# Designing a minibinder against a thermonuclease family protein

A phenylalanine sits on a helix of this target, a thermonuclease family protein from Rhodospirillales, offering its aromatic ring amid leucines, alanines and a rim of charged residues. This site was the docking surface for a 77-residue minibinder.

Target sequence: MTIIMMTSAYATDTLTGQVTHVRDGDTIVVSGQPIRLQGLHAPELADPGGPEAARFMRTLVGGRIVTCTLTGERSYDRMIGVCSIDHHDIAAALVRAGLGRDCPRFSGGRYAEDEQPEAQRMPLPGYCVSR

Starting binder sequence: QQSAAALLKNLRRNNRDLFNRFLASLKEQNSALFRRLRRAARRGGWGEKEAEEFMLAYVLYVFDGRGWRRRRRRRRQ

All structures and outcomes were computed rather than measured, with each effect judged by comparing predicted interfaces.

That phenylalanine is Phe56. In the starting model, Met55, Tyr58, Val59 and Val62 of the binder's fourth helix gathered around it, while binder Phe63 lay against target Leu60, Ile85, His88, Ile90 and Ala93. The binder's first helix ran past target Glu52 and Leu99. Each candidate was made from the current lead, the best design up to that point.

## Arg69 to Gln

Predicted binding strength for the Arg69 to Gln variant was far lower than for the starting design. Arg69, in the loop after the binder's fourth helix, had only grazed target Arg96, yet with glutamine the binder could not be placed reliably. So faint a contact did not explain the loss, and the substitution was dropped.

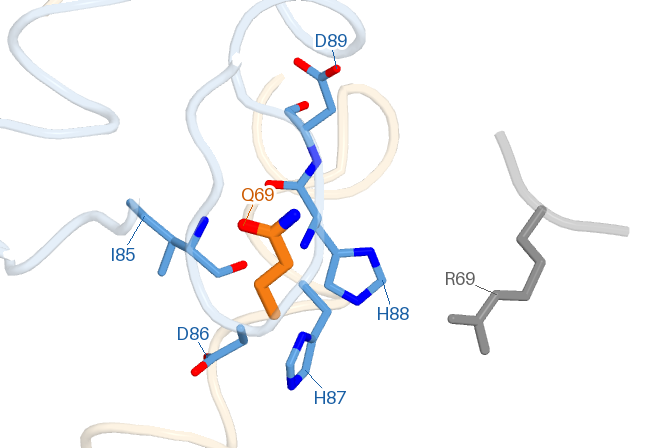
Binder Arg69 to Gln, overlaid on the earlier pose near target His88 and Asp89, with the old side chain gray, the new one orange and target residues blue. Throughout, dashed lines are the polar contacts of just the one model drawn; the description keeps to bonds found in a majority of the models.

## Trp68 to Arg

Carrying Trp68 to Arg, the binder was predicted to be much weaker than the current lead. This loop tryptophan had no lasting contact with the target, and the variant had no dependable pose. The large ring may have supported the binder's own structure, but the interface offered no explanation. Trp68 stayed.

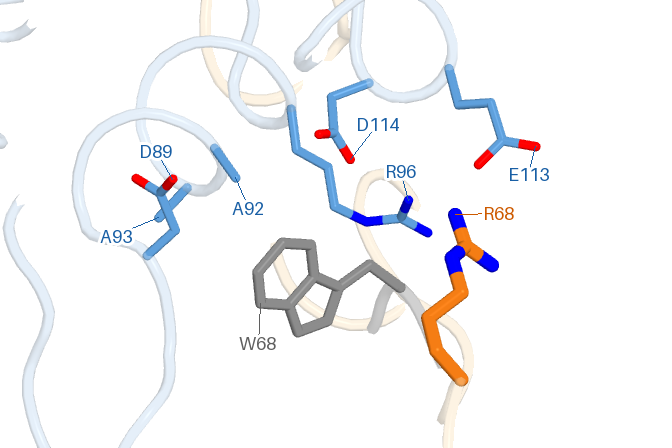
Binder Trp68 to Arg, overlaid on the earlier pose near target Asp89, Arg96 and Glu113.

## Arg13 to Gln

The Arg13 to Gln variant, set against the current lead, was modelled as a weaker binder. Arg13, on the first helix, had sat close to target Arg121, which the glutamine merely brushed. Removing one of two neighboring positive charges would normally relieve repulsion, so this contact did not account for the result. Arg13 was retained.

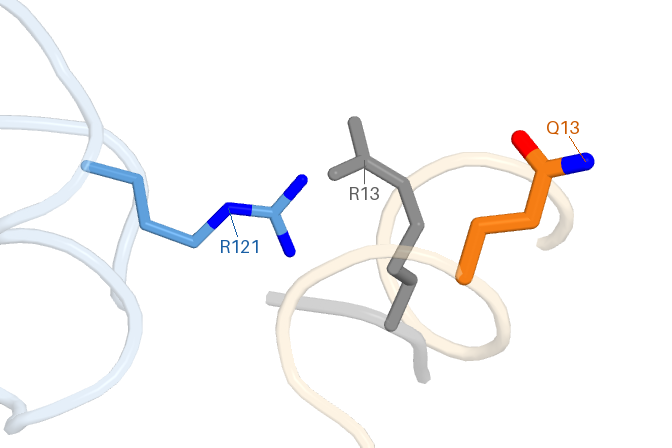
Binder Arg13 to Gln beside target Arg121.

## Asn10 to Ser

Computed binding strength with Asn10 to Ser was higher than for the current lead. On the first helix, asparagine had both pressed against target Glu52 and hydrogen-bonded to it, whereas serine kept only the packing in this model. The smaller polar side chain may have fitted more easily beside the glutamate. This candidate became the current lead.

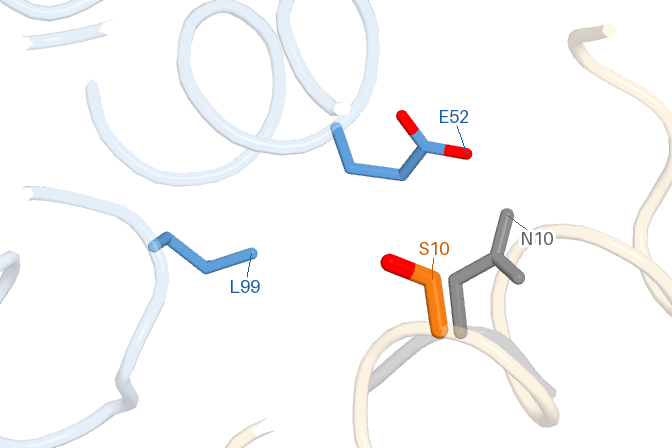
Binder Asn10 to Ser with target Glu52 and Leu99.

## Val59 to Glu and Phe63 to Met

With Val59 to Glu and Phe63 to Met, the binder was expected to be far weaker than the current lead. Both positions lay on the fourth helix, where Val59 had covered target Phe56, Thr59 and Leu60, and Phe63 the adjoining patch. No credible pose remained. Burying a charge against nonpolar residues is costly, which made glutamate the likelier cause, although neither substitution was tested alone. Both were discarded.

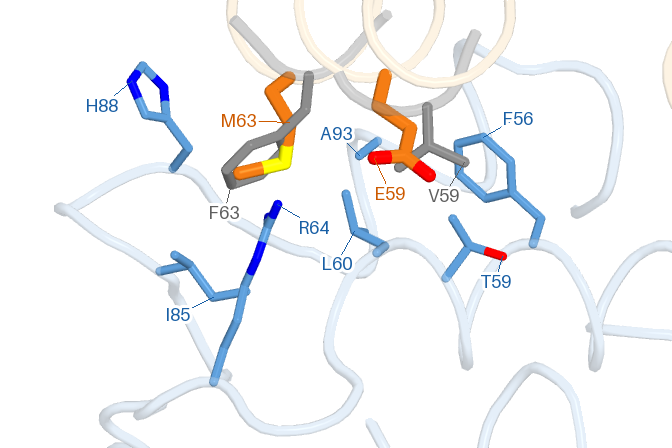
Binder Val59 to Glu and Phe63 to Met near target Phe56, Thr59, Leu60 and His88.

## Arg16 to Tyr

The Arg16 to Tyr variant was a weaker predicted binder than the current lead. Arg16, on the second helix, had formed a backbone hydrogen bond with target Glu118, but tyrosine scarcely reached that residue. Losing a positive charge near the glutamate may have loosened this edge of the interface. Arg16 remained.

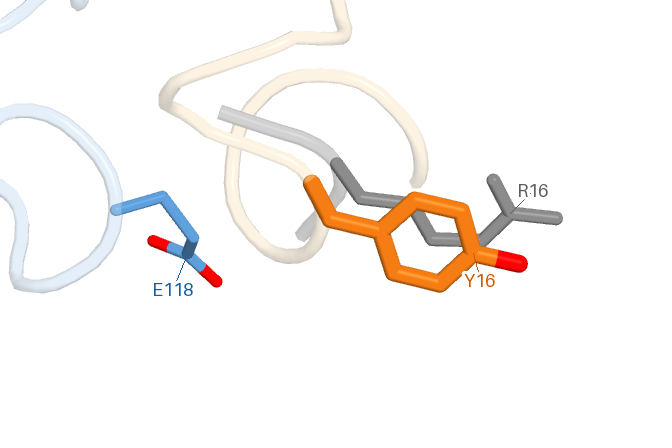
Binder Arg16 to Tyr beside target Glu118.

## Gln2 to Ile, Leu7 to Phe and Phe63 to Leu

Modelled binding strength with Gln2 to Ile, Leu7 to Phe and Phe63 to Leu was higher than for the current lead. In the binder's opening loop, Gln2 had only skimmed target Glu52 and Arg55. Isoleucine nestled against both and against Pro51, adding a backbone hydrogen bond with Arg55. On the first helix, Leu7 had rested on target Arg55, whereas phenylalanine reached Glu52, Phe56 and Leu99. Binder Leu63 covered less than the old ring, keeping target Leu60 and His88, and gained a backbone hydrogen bond with Arg96.

Contacts changed elsewhere too. Binder Leu18 settled onto target Ala97 and Gln116, and binder Asp17 approached the similarly charged target Glu118. Binder Arg13, Asn14 and Asn15 lost their respective interactions with target Arg121, Gly98 and Arg96.

Broader nonpolar packing plausibly helped, since even charged residues have carbon stems to pack against, but no single substitution could be credited. All three passed into the current lead.

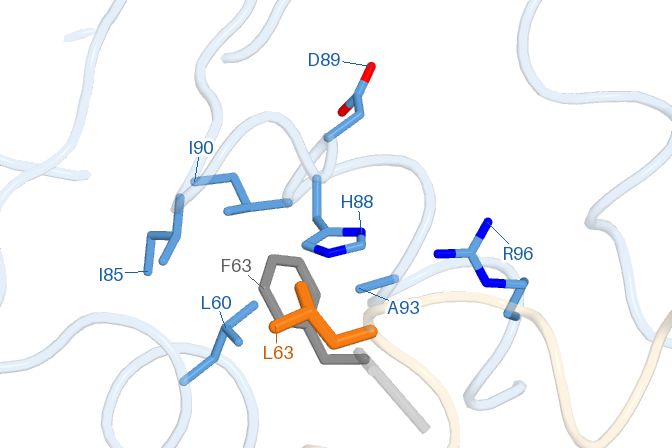
Binder Phe63 to Leu among target Leu60, His88, Ala93 and Arg96.

## Phe7 to Arg and Leu63 to Ile

Carrying Phe7 to Arg and Leu63 to Ile, the binder was computed to be far weaker than the current lead. It could no longer be docked with confidence. Arginine put a charge where the ring had met target Phe56 and Leu99, while isoleucine, which branches nearer the backbone, altered the shape facing target Leu60 and His88. Either could have disrupted packing, and neither was kept.

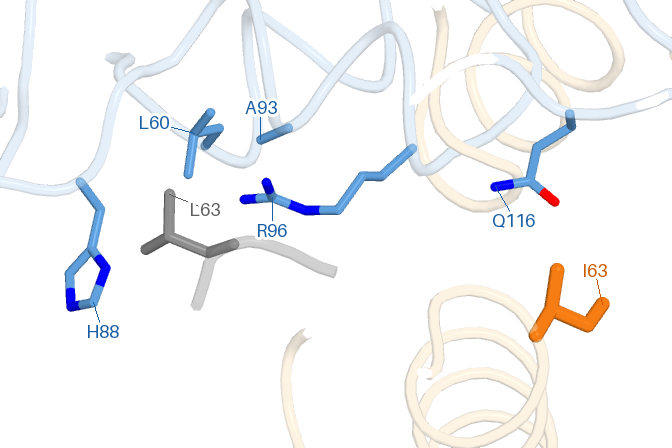
Binder Leu63 to Ile, overlaid on the earlier pose near target Leu60, His88 and Arg96.

## Ala41 to Leu and Gly67 to Asp

The variant with Ala41 to Leu and Gly67 to Asp, set against the current lead, was a stronger predicted binder. Neither position, on the third and fourth helices respectively, made steady contact with the target before or after. Elsewhere, a backbone hydrogen bond formed between binder Asp17 and target Glu118, and the one between binder Leu63 and target Arg96 disappeared. The benefit may have been indirect, through better internal packing or the removal of a flexible glycine from a helix. This candidate became the current lead.

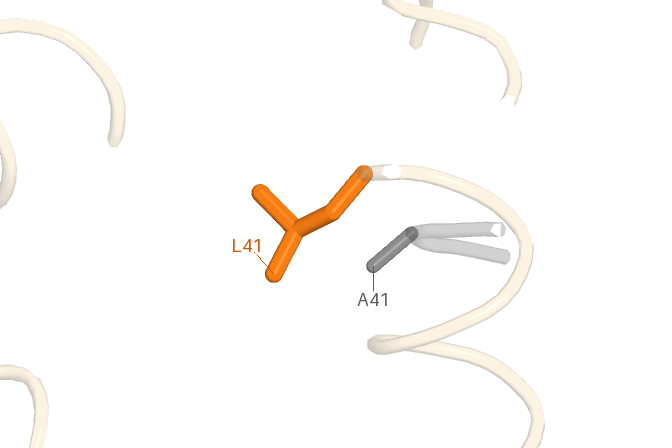
Binder Ala41 to Leu, with no target residue near enough to draw.

## Leu56 to Arg, Asp64 to Ser and Arg72 to Lys

Predicted binding strength with Leu56 to Arg, Asp64 to Ser and Arg72 to Lys was about level with the current lead. The new Arg56, on the fourth helix, just brushed target Thr59, where leucine had made no steady contact. Position 64 on that helix and position 72 in the tail stayed unengaged, consistent with little effect. The lead was unchanged.

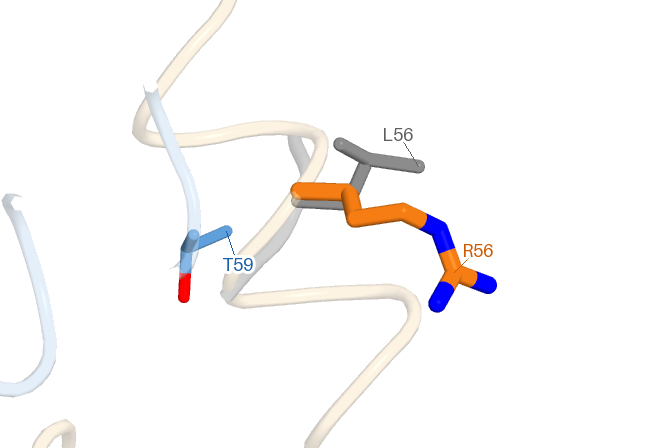
Binder Leu56 to Arg beside target Thr59.

## Ser3 to Leu and Arg66 to Ala

With Ser3 to Leu and Arg66 to Ala, the binder was modelled as much weaker than the current lead. Ser3, in the opening loop, had lightly touched target Arg55, and Arg66, on the fourth helix, had no regular partner on the target. These sparse contacts did not explain why the variant lacked a reliable pose. It was set aside.

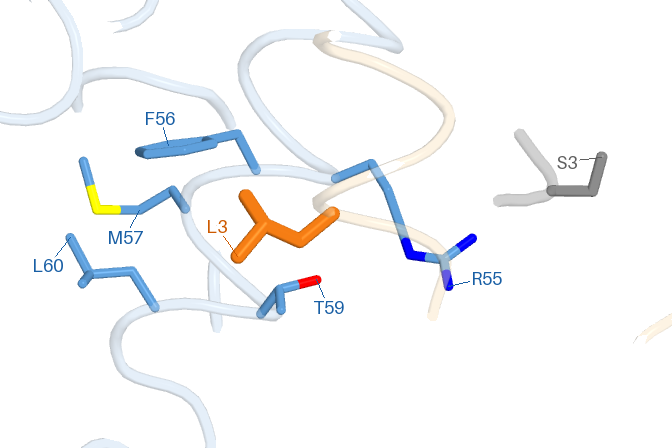
Binder Ser3 to Leu, overlaid on the earlier pose near target Arg55, Phe56 and Thr59.

## Leu18 to Ala, Arg21 to Ser and Arg70 to Glu

The variant combining Leu18 to Ala, Arg21 to Ser and Arg70 to Glu was a far weaker computed binder than the current lead. On the second helix, Leu18 had leaned on target Ala97 and Gln116 and shared a backbone hydrogen bond with Glu118, while binder Arg21 had hydrogen-bonded to Gln116. No convincing pose survived. The shorter side chains probably could not reach these partners, though the charge reversal at Arg70, a tail residue without steady target contact, may also have mattered. None was adopted.

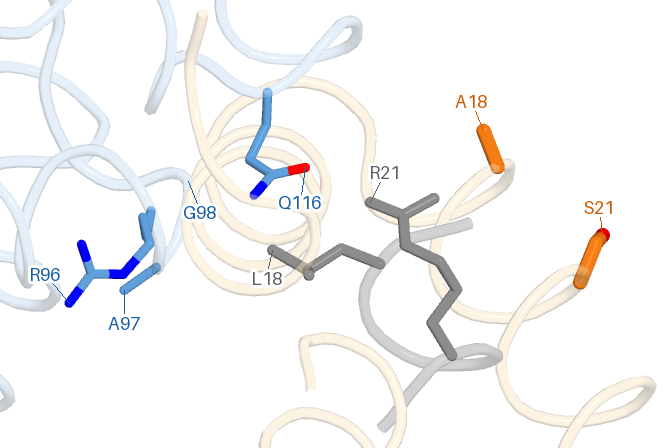
Binder Leu18 to Ala and Arg21 to Ser, overlaid on the earlier pose near target Ala97 and Gln116.

## Ile2 to Gln, Arg66 to Tyr and Arg69 to Tyr

Expected binding strength with Ile2 to Gln, Arg66 to Tyr and Arg69 to Tyr was far lower than for the current lead. The binder's placement became uncertain. Ile2 had packed against target Pro51, Glu52 and Arg55, while neither binder arginine had engaged the target steadily. Earlier designs had docked with Gln2, however, so losing isoleucine may not have been the whole cause. The lead stood.

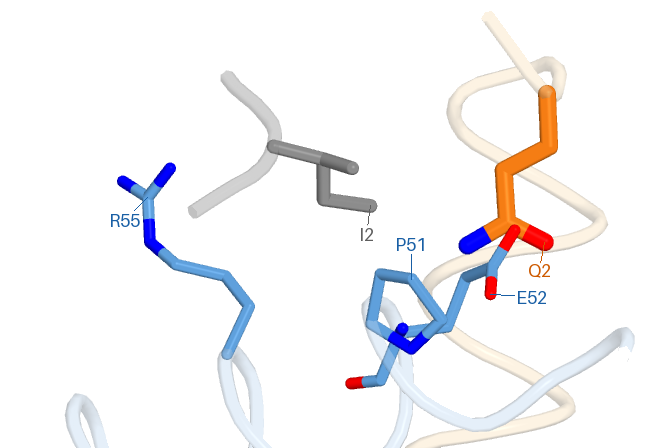
Binder Ile2 to Gln, overlaid on the earlier pose near target Pro51, Glu52 and Arg55.

## Gln1 to Trp, Leu18 to Ile and Leu63 to Ala

Carrying Gln1 to Trp, Leu18 to Ile and Leu63 to Ala, the binder was predicted to be far weaker than the current lead. Its pose shifted. The terminal Gln1 had rested on target Arg58, but tryptophan only grazed Arg55. Binder position 18 lost its hold on target Ala97, Gln116 and Glu118, and position 63 let go of Leu60 and His88. Reshaping both leucines together probably removed important anchors, although the effects were not separated. The candidate was dropped.

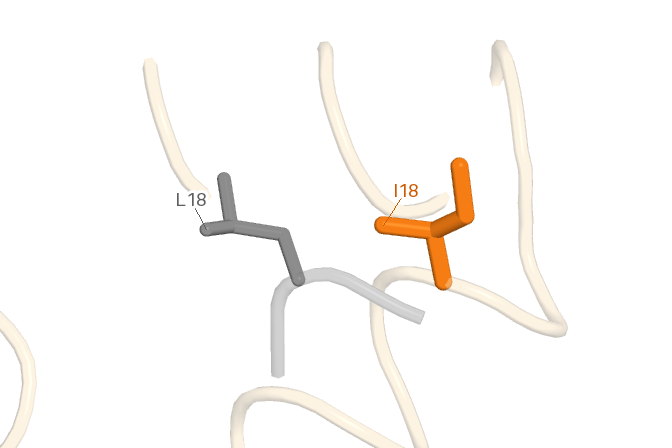
Binder Leu18 to Ile, with the old binder overlaid on the new pose and no target residue near enough to draw.

## Asp17 to Gly

The Asp17 to Gly variant, set against the current lead, was modelled as a roughly equivalent binder. At this second-helix position, glycine removed the negative charge near target Glu118 and kept the backbone hydrogen bond with it. Either the repulsion mattered little, or glycine's flexibility offset the relief. Asp17 stayed.

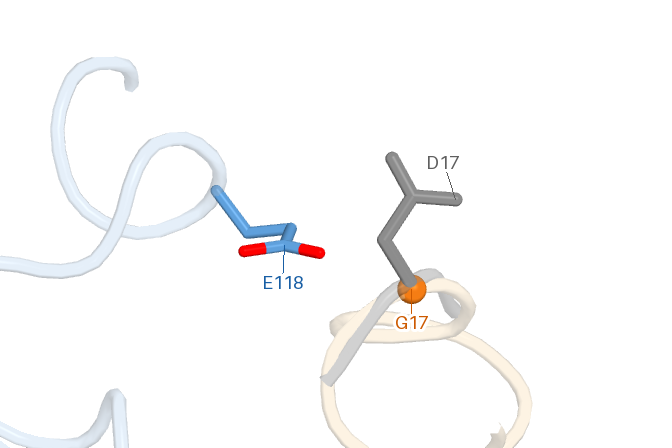
Binder Asp17 to Gly beside target Glu118.

## Ala40 to Ser

Computed binding strength with Ala40 to Ser was far lower than for the current lead. Neither residue made steady target contact from the third helix, yet the pose moved. Binder Asp17 lost its backbone hydrogen bond with target Glu118, and binder Val62 came away from target Ala93. A polar hydroxyl may have disturbed packing between the binder's helices. Ala40 was kept.

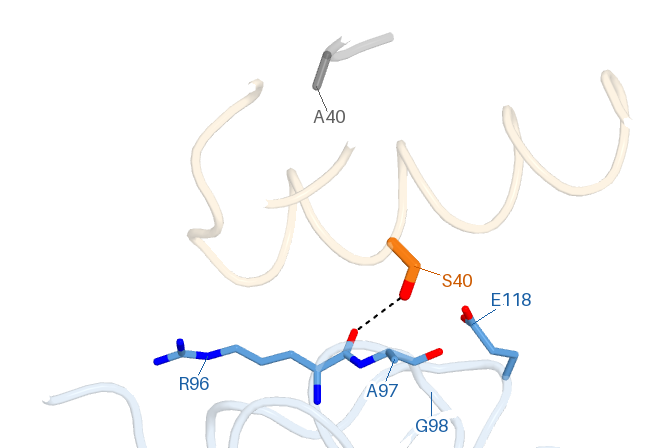
Binder Ala40 to Ser, with the old binder overlaid on the new pose and target Arg96, Ala97, Gly98 and Glu118 drawn.

## The final design

The best design was the candidate that added Ala41 to Leu and Gly67 to Asp to the earlier Asn10 to Ser, Gln2 to Ile, Leu7 to Phe and Phe63 to Leu. It was predicted to bind far more strongly than the starting design, through a confidently modelled interface.

Final binder sequence: QISAAAFLKSLRRNNRDLFNRFLASLKEQNSALFRRLRRALRRGGWGEKEAEEFMLAYVLYVLDGRDWRRRRRRRRQ

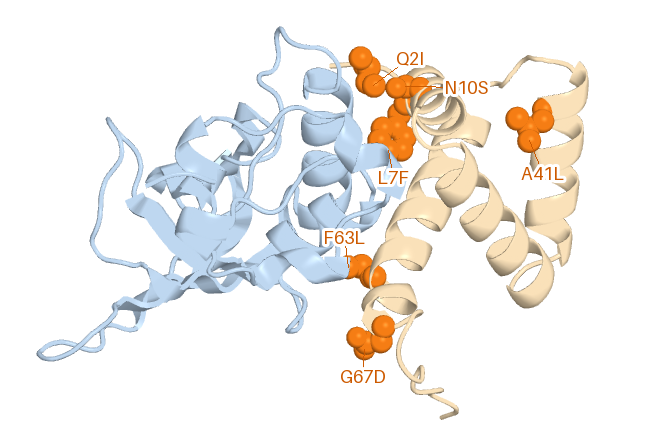
The final complex, with the target pale blue, the binder pale orange and side chains that differ from the start as orange spheres.

## What this target wants from a binder

The predictions favored nonpolar cover over target Phe56 and Leu60. The binder supplied it with aromatic rings at positions 7 and 58, valines at 59 and 62, and leucine at 63, where phenylalanine had also docked. On the flanks, they favored designs with binder Ile2 against target Pro51, Glu52 and Arg55, and binder Leu18 against target Ala97 and Gln116. Most of these preferences rested on contacts or grouped substitutions.

At the polar rim, single substitutions supported a small serine at binder position 10, which hydrogen-bonded to target Glu52 in the final model, and arginines at 13 and 16. Binder Arg21 added a hydrogen bond to target Gln116.

The predictions disfavored candidates that put a charge at binder position 7 or 59, or alanine or isoleucine at 18 or 63, and removing like charges at the rim brought no gain. They also favored keeping binder Ala40, Trp68 and Arg69, where replacement was costly despite little or no contact with the target.